# Minibinder mutations against a TRASH domain-containing protein

The target was a TRASH domain-containing protein from Candidatus Woesearchaeota, possibly just one domain of it.

Target sequence: MTSVRKAIEGLDYEQLQKLSADLQAGGHHLRRLVESRREELTARHVVVCATCGKEINPLDKDNDLSLEFGPIDLRKRAHFCAPDCLQYFLDGNVRKSSKPAESTMPS

Starting binder sequence: MRKYFKEIRIISPNEVEFEFEDDFFIKIRFGNRSAKPVEFTFTIDLDDGTRYTFRIIFENGKITATVEEERPN

A model of the two together, with the target as the first chain:
Amino acid sequence: MTSVRKAIEGLDYEQLQKLSADLQAGGHHLRRLVESRREELTARHVVVCATCGKEINPLDKDNDLSLEFGPIDLRKRAHFCAPDCLQYFLDGNVRKSSKPAESTMPS
Amino acid sequence: MRKYFKEIRIISPNEVEFEFEDDFFIKIRFGNRSAKPVEFTFTIDLDDGTRYTFRIIFENGKITATVEEERPN
């Protein structure tokens, strides 16, 4: 809300009158503008599940499951569509990264 | 892996971090709103035979996380 407050504080009197009139009429123009911007941002930020490849919107934090791992100078981030995908990734990928490849060489 | 585990940190109601030596970390963020509990268990084996078993439960908007360490005999 702080960012919205700052945006409103940046409007001049005429802009505020138009916004107020739209809100009194039901907010249809404002709602449309907000929805259009959300869709634009979603299209720019789509990621795929690291396990199954399904598309995920990471801006929808309620439906995003994410993992960040690695050393400070080579951090990696992965997103998952479901807990089972995260579990699979952890069992297969984090364990491999935590062992030197040569330490488990077959003889 | 040669980095020993240091600490579990609950960063927020839906975010947990497992810190290892040398600023190596594993951080998990839960975004699931399901009323159903989410549970993970995973294991990390170090080069010297040390094994860590991590268990994470995300339930009722709260994270519970534990670690069990097994040193080689």

All structures and outcomes below were computed, with each effect judged at the predicted interface, and none was measured.

Mutant 1. D23G removed the side chain of Asp23, on the binder's third strand, which had grazed the target's Gly70, Pro71 and Ile72. Relative to the starting design, it made the predicted interaction stronger. Gly23 kept the same light contacts, so these did not explain the gain, though losing a charge beside a nonpolar loop may have helped. This mutant became the parent, the best design so far and the basis for further mutation.

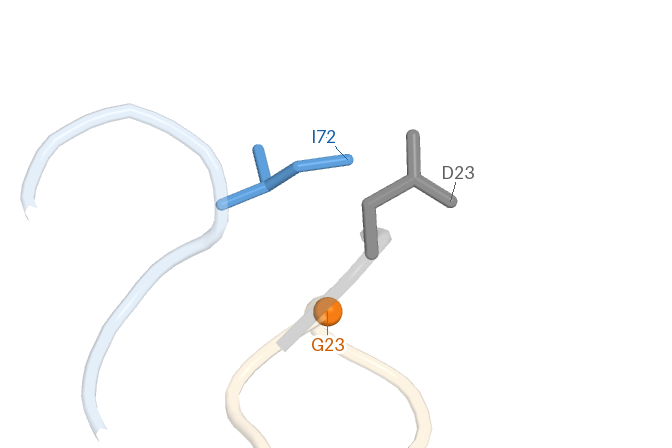
D23G beside the target's Ile72, with the old side chain in gray, the new one in orange and target residues in blue. Throughout, dashed lines are the polar contacts of just the one model drawn; the text follows the consensus of the predictions, so the two can differ.

Mutant 2. I28Q and S34G were made together. Binder Ile28, on the third strand, had brushed the target's Leu65, Ser66, Leu67, Leu86 and Leu90, while loop residue Ser34 had no steady target contact. With both mutations, the modelled binder appeared to bind far less tightly, and the parent was kept. Gln28 hydrogen-bonded to the target's Ser66 backbone and lay against Leu67 and Leu86; Gly34 made no lasting contact. A polar amide among leucines was the likelier cause, although neither mutation was tested alone.

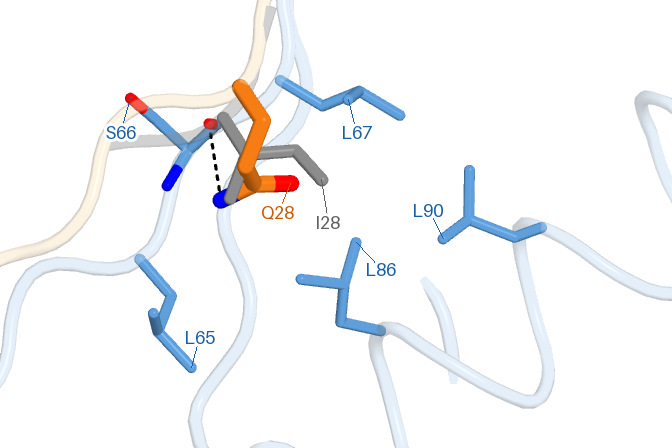
I28Q with the target's Leu65, Ser66, Leu67, Leu86 and Leu90.

Mutant 3. D22E changed a binder loop residue with no stable target contact, and F24I replaced a third-strand ring that rested on the target's Gly70 and Pro71. The predicted result was a large loss of binding, so both were dropped. Glu22 stayed clear of the target, while Ile24 kept the old contacts and reached target Pro106. A branched side chain may have covered the glycine and proline less well than a flat ring, but D22E could have contributed.

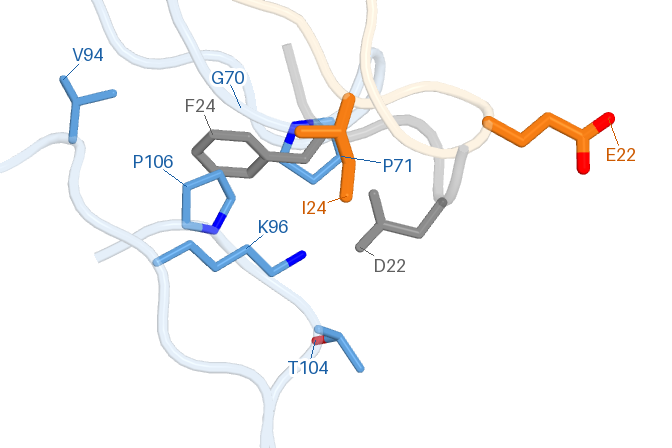
F24I and D22E with the target's Gly70, Pro71, Val94, Lys96 and Pro106.

Mutant 4. K27R altered a third-strand lysine that lay against the target's Glu68, held by backbone hydrogen bonding and a salt bridge. It was predicted to be neutral for binding and was not kept. Arg27 preserved both the backbone pairing and the salt bridge, so either positive side chain seemed to serve.

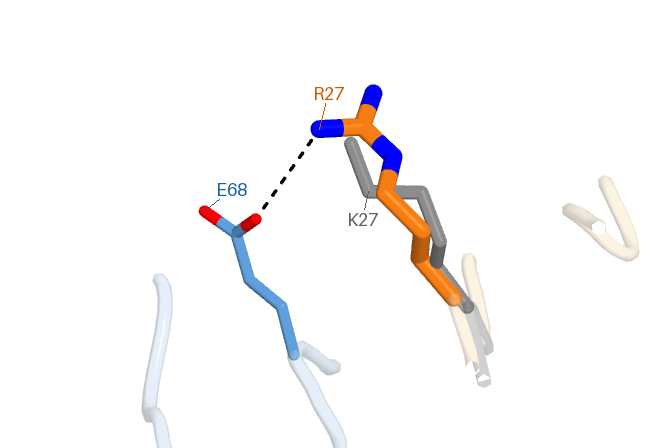
K27R beside the target's Glu68.

Mutant 5. I44V shortened a residue on the binder's fourth strand that just reached the target's Val94. It seemed to leave predicted affinity where it was, and the parent stood. Val44 grazed target Ser98 instead, and trading one marginal contact for another probably mattered little.

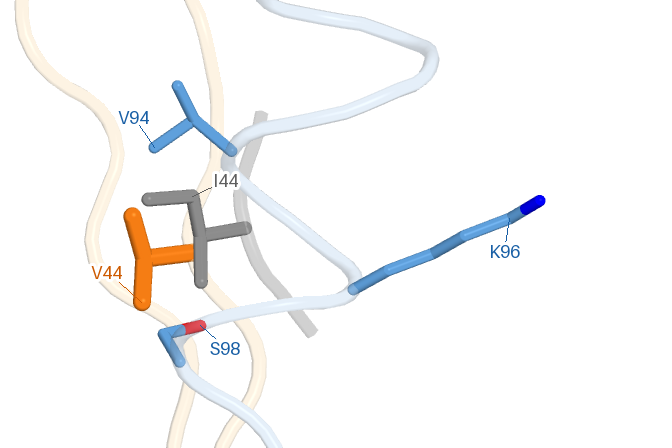
I44V with the target's Val94, Lys96 and Ser98.

Mutant 6. F40W enlarged a fourth-strand ring that sat against Leu86, Gln87 and Leu90 of the target's helix. With it, computed affinity fell steeply, and Phe40 was retained. Trp40 contacted target Pro83 and Leu86, while binder Val38 lost Pro83 and binder Thr41 lost its backbone hydrogen bond to Gln87. The indole was probably too bulky to let the strand settle against the helix.

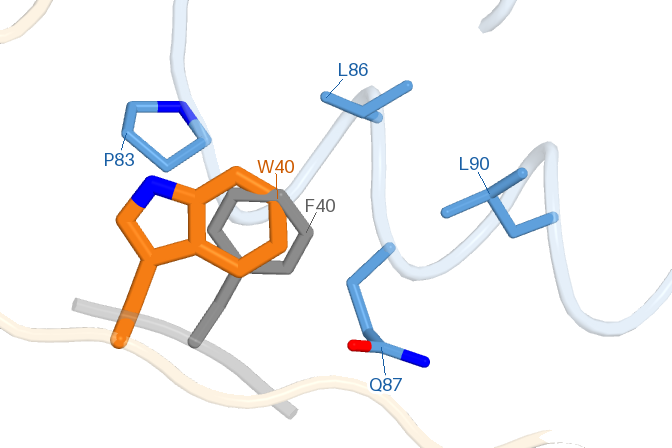
F40W with the target's Pro83, Leu86, Gln87 and Leu90.

Mutant 7. F25L replaced a third-strand ring that leaned on the target's Glu68, Gly70 and Arg75, at a position whose backbone paired with Gly70. Relative to the parent, it made the predicted interaction stronger. Leu25 kept the Gly70 hydrogen bonding and the Arg75 contact. Target Arg95 gained a salt bridge to binder Asp22 and contacts with Phe24 and Ile44, while binder Lys27 lost its salt bridge to Glu68. The smaller side chain may have allowed closer seating. This mutant, carrying D23G and F25L, became the parent.

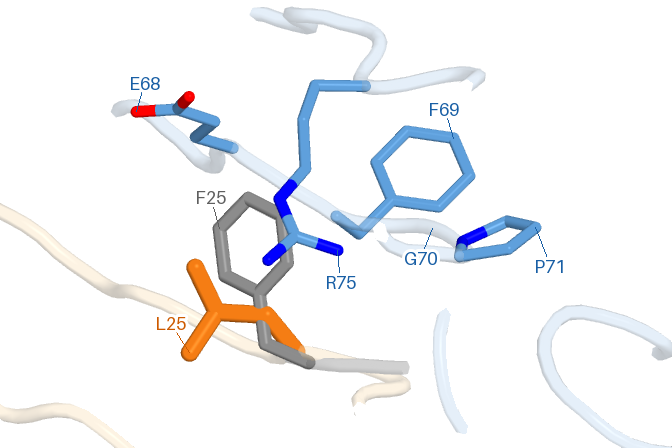
F25L with the target's Glu68, Phe69, Gly70, Pro71 and Arg75.

Mutant 8. R33F was paired with F40Y. Binder Arg33, in a loop, had skimmed the target's Asp62, and Phe40 had rested on Leu86, Gln87 and Leu90. With the pair, the modelled binder appeared to bind about as tightly, and neither was adopted. Phe33 met target Leu65 and Pro83, and Tyr40 added Pro83 to the old contacts, but binder Asp22 and Ile44 lost Arg95. Gains and losses may have cancelled.

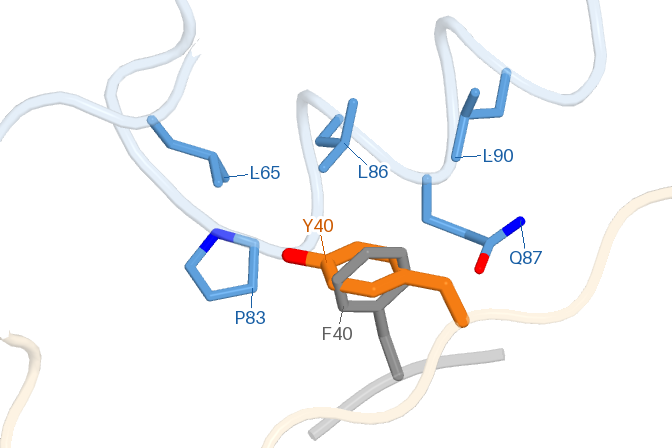
F40Y with the target's Leu65, Pro83, Leu86, Gln87 and Leu90.

Mutant 9. D45P put proline into the binder's fourth strand, where Asp45 had no consistent target contact. The predicted result was essentially no change in binding, and Asp45 stayed. Pro45 only brushed the target's Lys96. Proline cannot donate a backbone hydrogen bond, but this parent made no steady one to the target there.

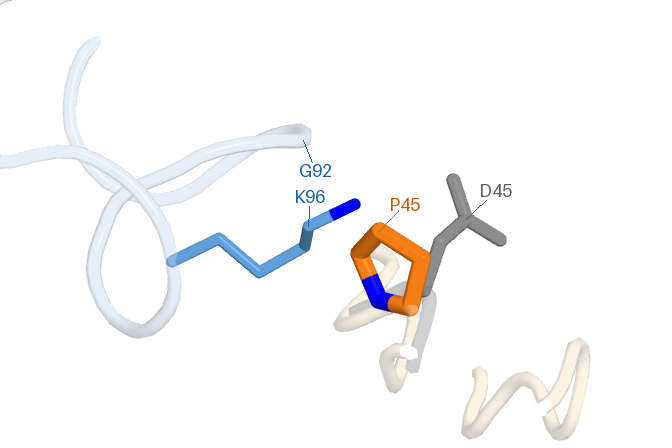
D45P with the target's Gly92 and Lys96.

Mutant 10. V38F enlarged a fourth-strand valine that touched the target's Pro83. It was computed to be neutral relative to the parent and was set aside. Phe38 found no steady contact with the target, which suggested that the valine's hold on Pro83 contributed little.

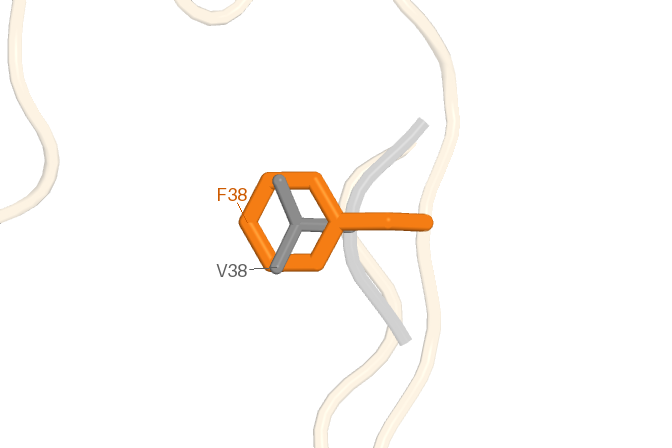
V38F, with the old binder laid onto the new pose and no target residue close enough to draw.

Mutant 11. L25F was combined with T41H. Binder Leu25 had paired with the target's Gly70 and touched Arg75, and the backbone of fourth-strand Thr41 had hydrogen-bonded to Gln87. The pair seemed to leave predicted affinity lower and was discarded. Both backbone interactions survived and Phe25 regained target Glu68, but binder Asp22 and Phe24 switched from Arg95 to Lys96. Undoing the gain of mutant 7 was a plausible cause, though His41 may have shared in it.

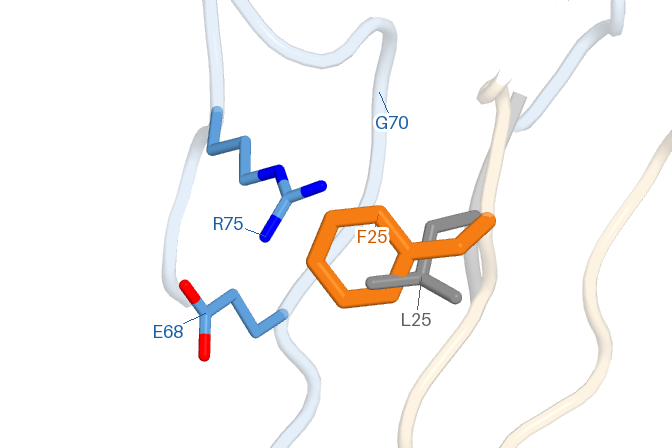
L25F with the target's Glu68, Gly70 and Arg75.

Mutant 12. F40V removed the binder ring that lay on the target's Leu86, Gln87 and Leu90. Computed affinity held steady, and the parent was unchanged. Val40 kept Leu86 and Gln87 but not Leu90, so a small hydrophobic residue apparently sufficed. Binder Lys27 regained its Glu68 salt bridge, and the Arg95 contacts gained in mutant 7 disappeared, casting doubt on them as the source of that improvement.

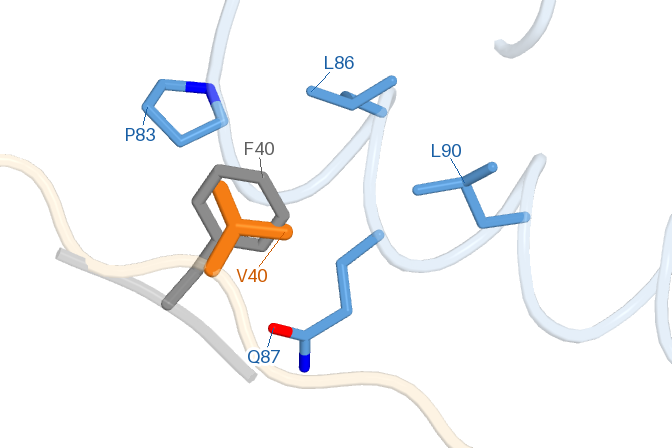
F40V with the target's Pro83, Leu86, Gln87 and Leu90.

Mutant 13. F24I and L25I changed neighbours on the binder's third strand. Phe24 had covered the target's Gly70, Pro71, Val94 and Arg95, and Leu25 had engaged Gly70 and Arg75. Together they made the predicted interaction weaker than the parent's and were not kept. Ile25 preserved the leucine's contacts, whereas Ile24 retained only Pro71. As in mutant 3, losing the ring was a likely cause, but again it was not isolated.

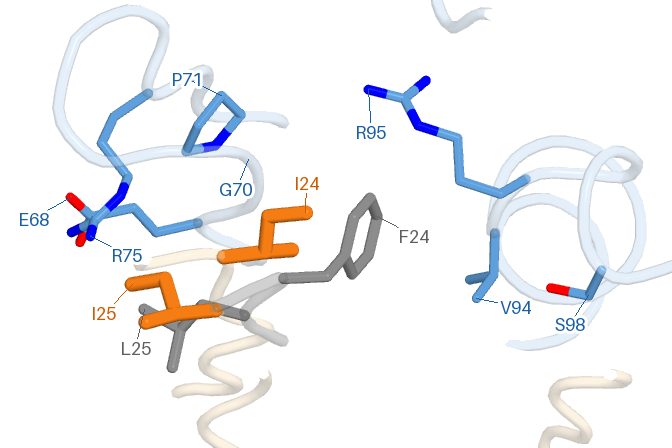
L25I and F24I with the target's Gly70, Pro71, Arg75, Val94 and Arg95.

Mutant 14. R33Q neutralised the binder loop arginine that lightly touched the target's Asp62. With it, the modelled binder appeared to bind just as tightly, so the parent remained. Gln33 lay against Asp62 and hydrogen-bonded to its backbone. A polar contact at this edge probably did little more than replace bonds to water.

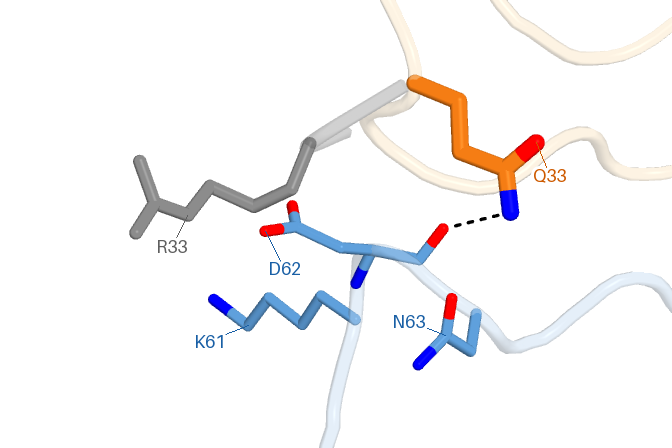
R33Q with the target's Lys61, Asp62 and Asn63.

Mutant 15. G31Y added a ring at a binder loop glycine whose backbone paired with the target's Asp64. The prediction was no appreciable change in binding, and Gly31 was retained. The pose shifted, but Tyr31 kept the pairing. Binder Lys27 and Arg33 formed salt bridges to target Glu68 and Asp62, while Asp22 and Ile44 lost Arg95. The backbone seemed to matter more here than the side chain.

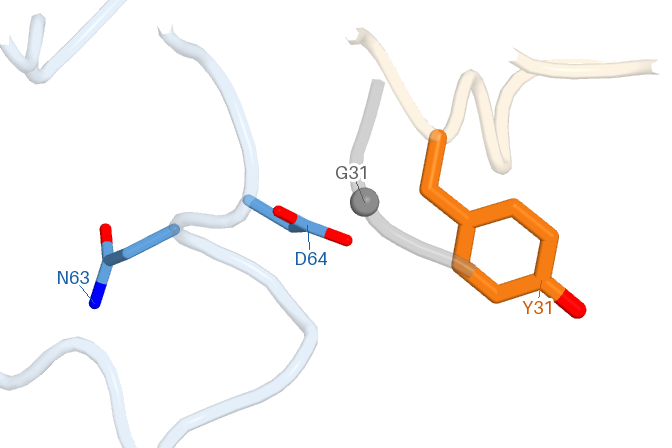
G31Y with the target's Asn63 and Asp64.

Mutant 16. T43R changed a fourth-strand threonine whose backbone hydrogen-bonded to the target's Asp91. It was predicted to be neutral and was not carried forward. Arg43 kept that bond but formed no salt bridge with the aspartate, so its charge apparently added nothing.

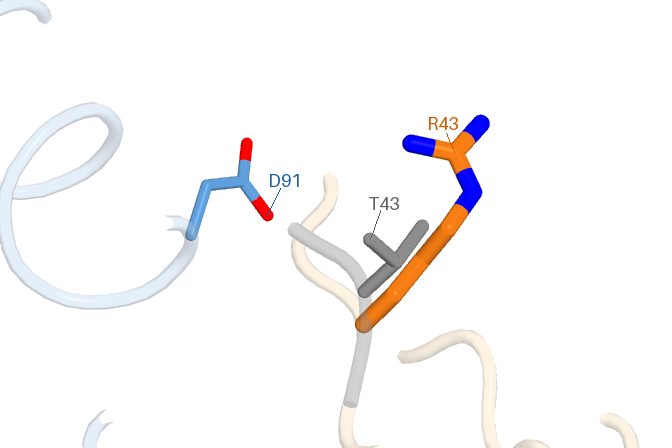
T43R beside the target's Asp91.

Mutant 17. I26K and K27F both fell on the binder's third strand. Ile26 had made light contact with the target's Leu67, Glu68, Phe69 and Leu90, and Lys27 had paired with the Glu68 backbone. They seemed to leave predicted affinity much lower, and both were dropped. The pose moved: Lys26 lay against target Glu68 and Arg75, both new residues bonded to the Glu68 backbone, and binder Phe24 came off Gly70 and Pro71. A charge at a position facing hydrophobic residues probably disturbed the strand pairing, though Phe27 may have played a part.

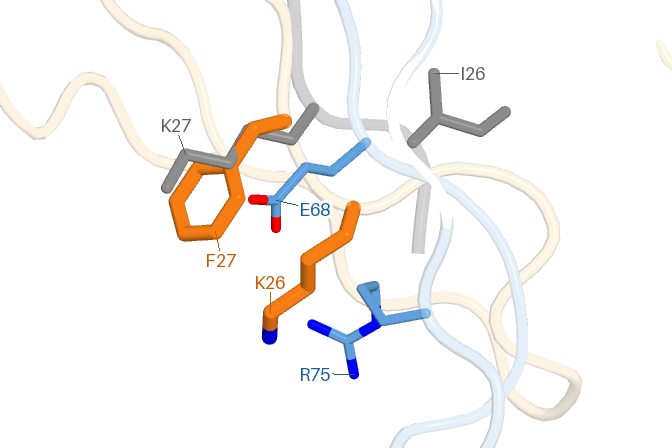
I26K and K27F with the target's Glu68 and Arg75, the old binder laid onto the new pose.

Mutant 18. F40L put an aliphatic side chain in place of the binder ring facing the target's Leu86, Gln87 and Leu90. Expected affinity held steady, and the parent stood. Like valine, Leu40 kept Leu86 and Gln87, and the binder's Arg95 contacts lapsed without evident cost. The site seemed to accept smaller hydrophobic residues much more readily than tryptophan.

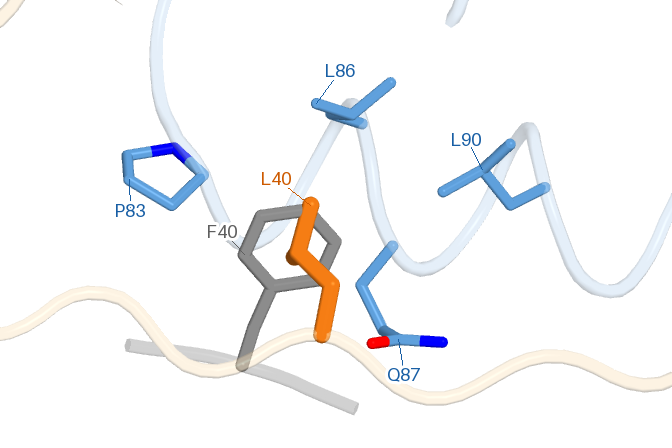
F40L with the target's Pro83, Leu86, Gln87 and Leu90.

Mutant 19. F24Y and R33Y introduced tyrosines into the binder. Phe24 had rested on the target's Gly70, Pro71, Val94 and Arg95, and Arg33 had grazed Asp62. Relative to the parent, the pair made the predicted interaction stronger and was kept. Tyr24 stayed on Gly70 and Pro71, and Tyr33 lightly touched target Asp62, Asn63, Leu65, Cys81 and Pro83. Target Arg95 lost its salt bridge to binder Asp22 but met Thr43 and Asp45, pairing with the Asp45 backbone. That extension of the interface may explain the gain, which could not be assigned to either tyrosine alone.

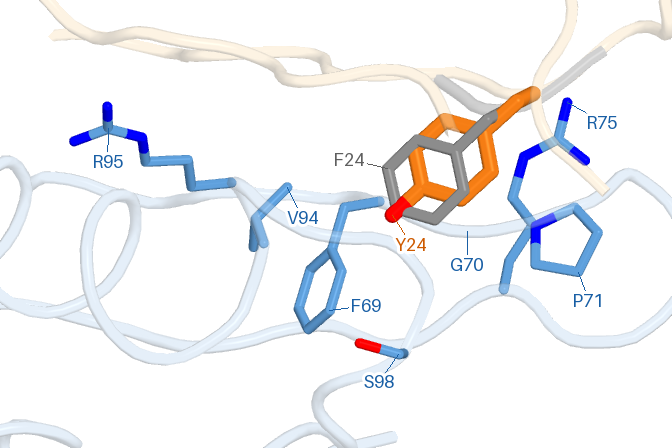
F24Y with the target's Phe69, Gly70, Pro71, Arg75, Val94 and Arg95.

Mutant 19 was the best design overall, carrying D23G, F24Y, F25L and R33Y. Its interface was modelled with confidence, and it was predicted to bind far better than the starting design.

Final binder sequence: MRKYFKEIRIISPNEVEFEFEDGYLIKIRFGNYSAKPVEFTFTIDLDDGTRYTFRIIFENGKITATVEEERPN

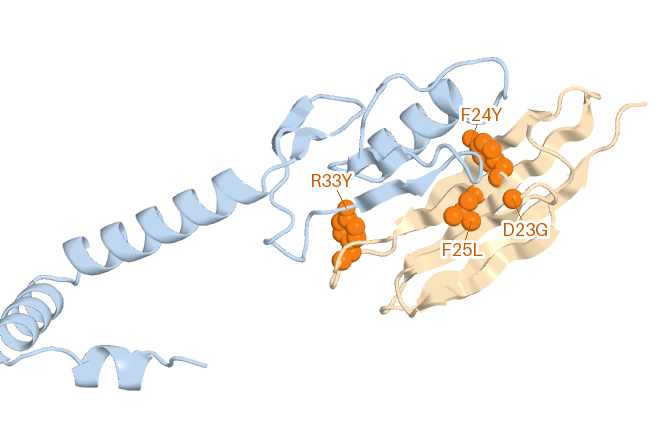
The final complex, with the target in pale blue, the binder in pale orange and side chains that differ from the start as orange spheres.

The predictions favored a binder that paired its backbone along the target's strand and flanking loops, with binder Leu25, Lys27, Arg29 and Gly31 bonded to target Gly70, Glu68, Ser66 and Asp64. Hydrophobic side chains accompanied this pairing: binder Ile26, Ile28, Phe30, Phe40 and Phe42 covered target Val94, Leu86, Leu65 and Leu90. The binder's fourth strand also ran along the target helix, with Thr41 bonded to Gln87 and Asp45 to Arg95.

Near the target's Gly70 and Pro71, the predictions favored glycine over aspartate at binder position 23, an aromatic ring at 24, and leucine over phenylalanine at 25. Position 40 accepted valine, leucine, phenylalanine and, in a paired mutant, tyrosine. Position 27 took either lysine or arginine, and the single mutations tried at 31, 33, 38, 43, 44 and 45 made little predicted difference.

The clearest thing to avoid was tryptophan at binder position 40. Polar or charged residues at 26 and 28 and isoleucine at 24 also looked unfavorable, although each was seen only alongside another mutation.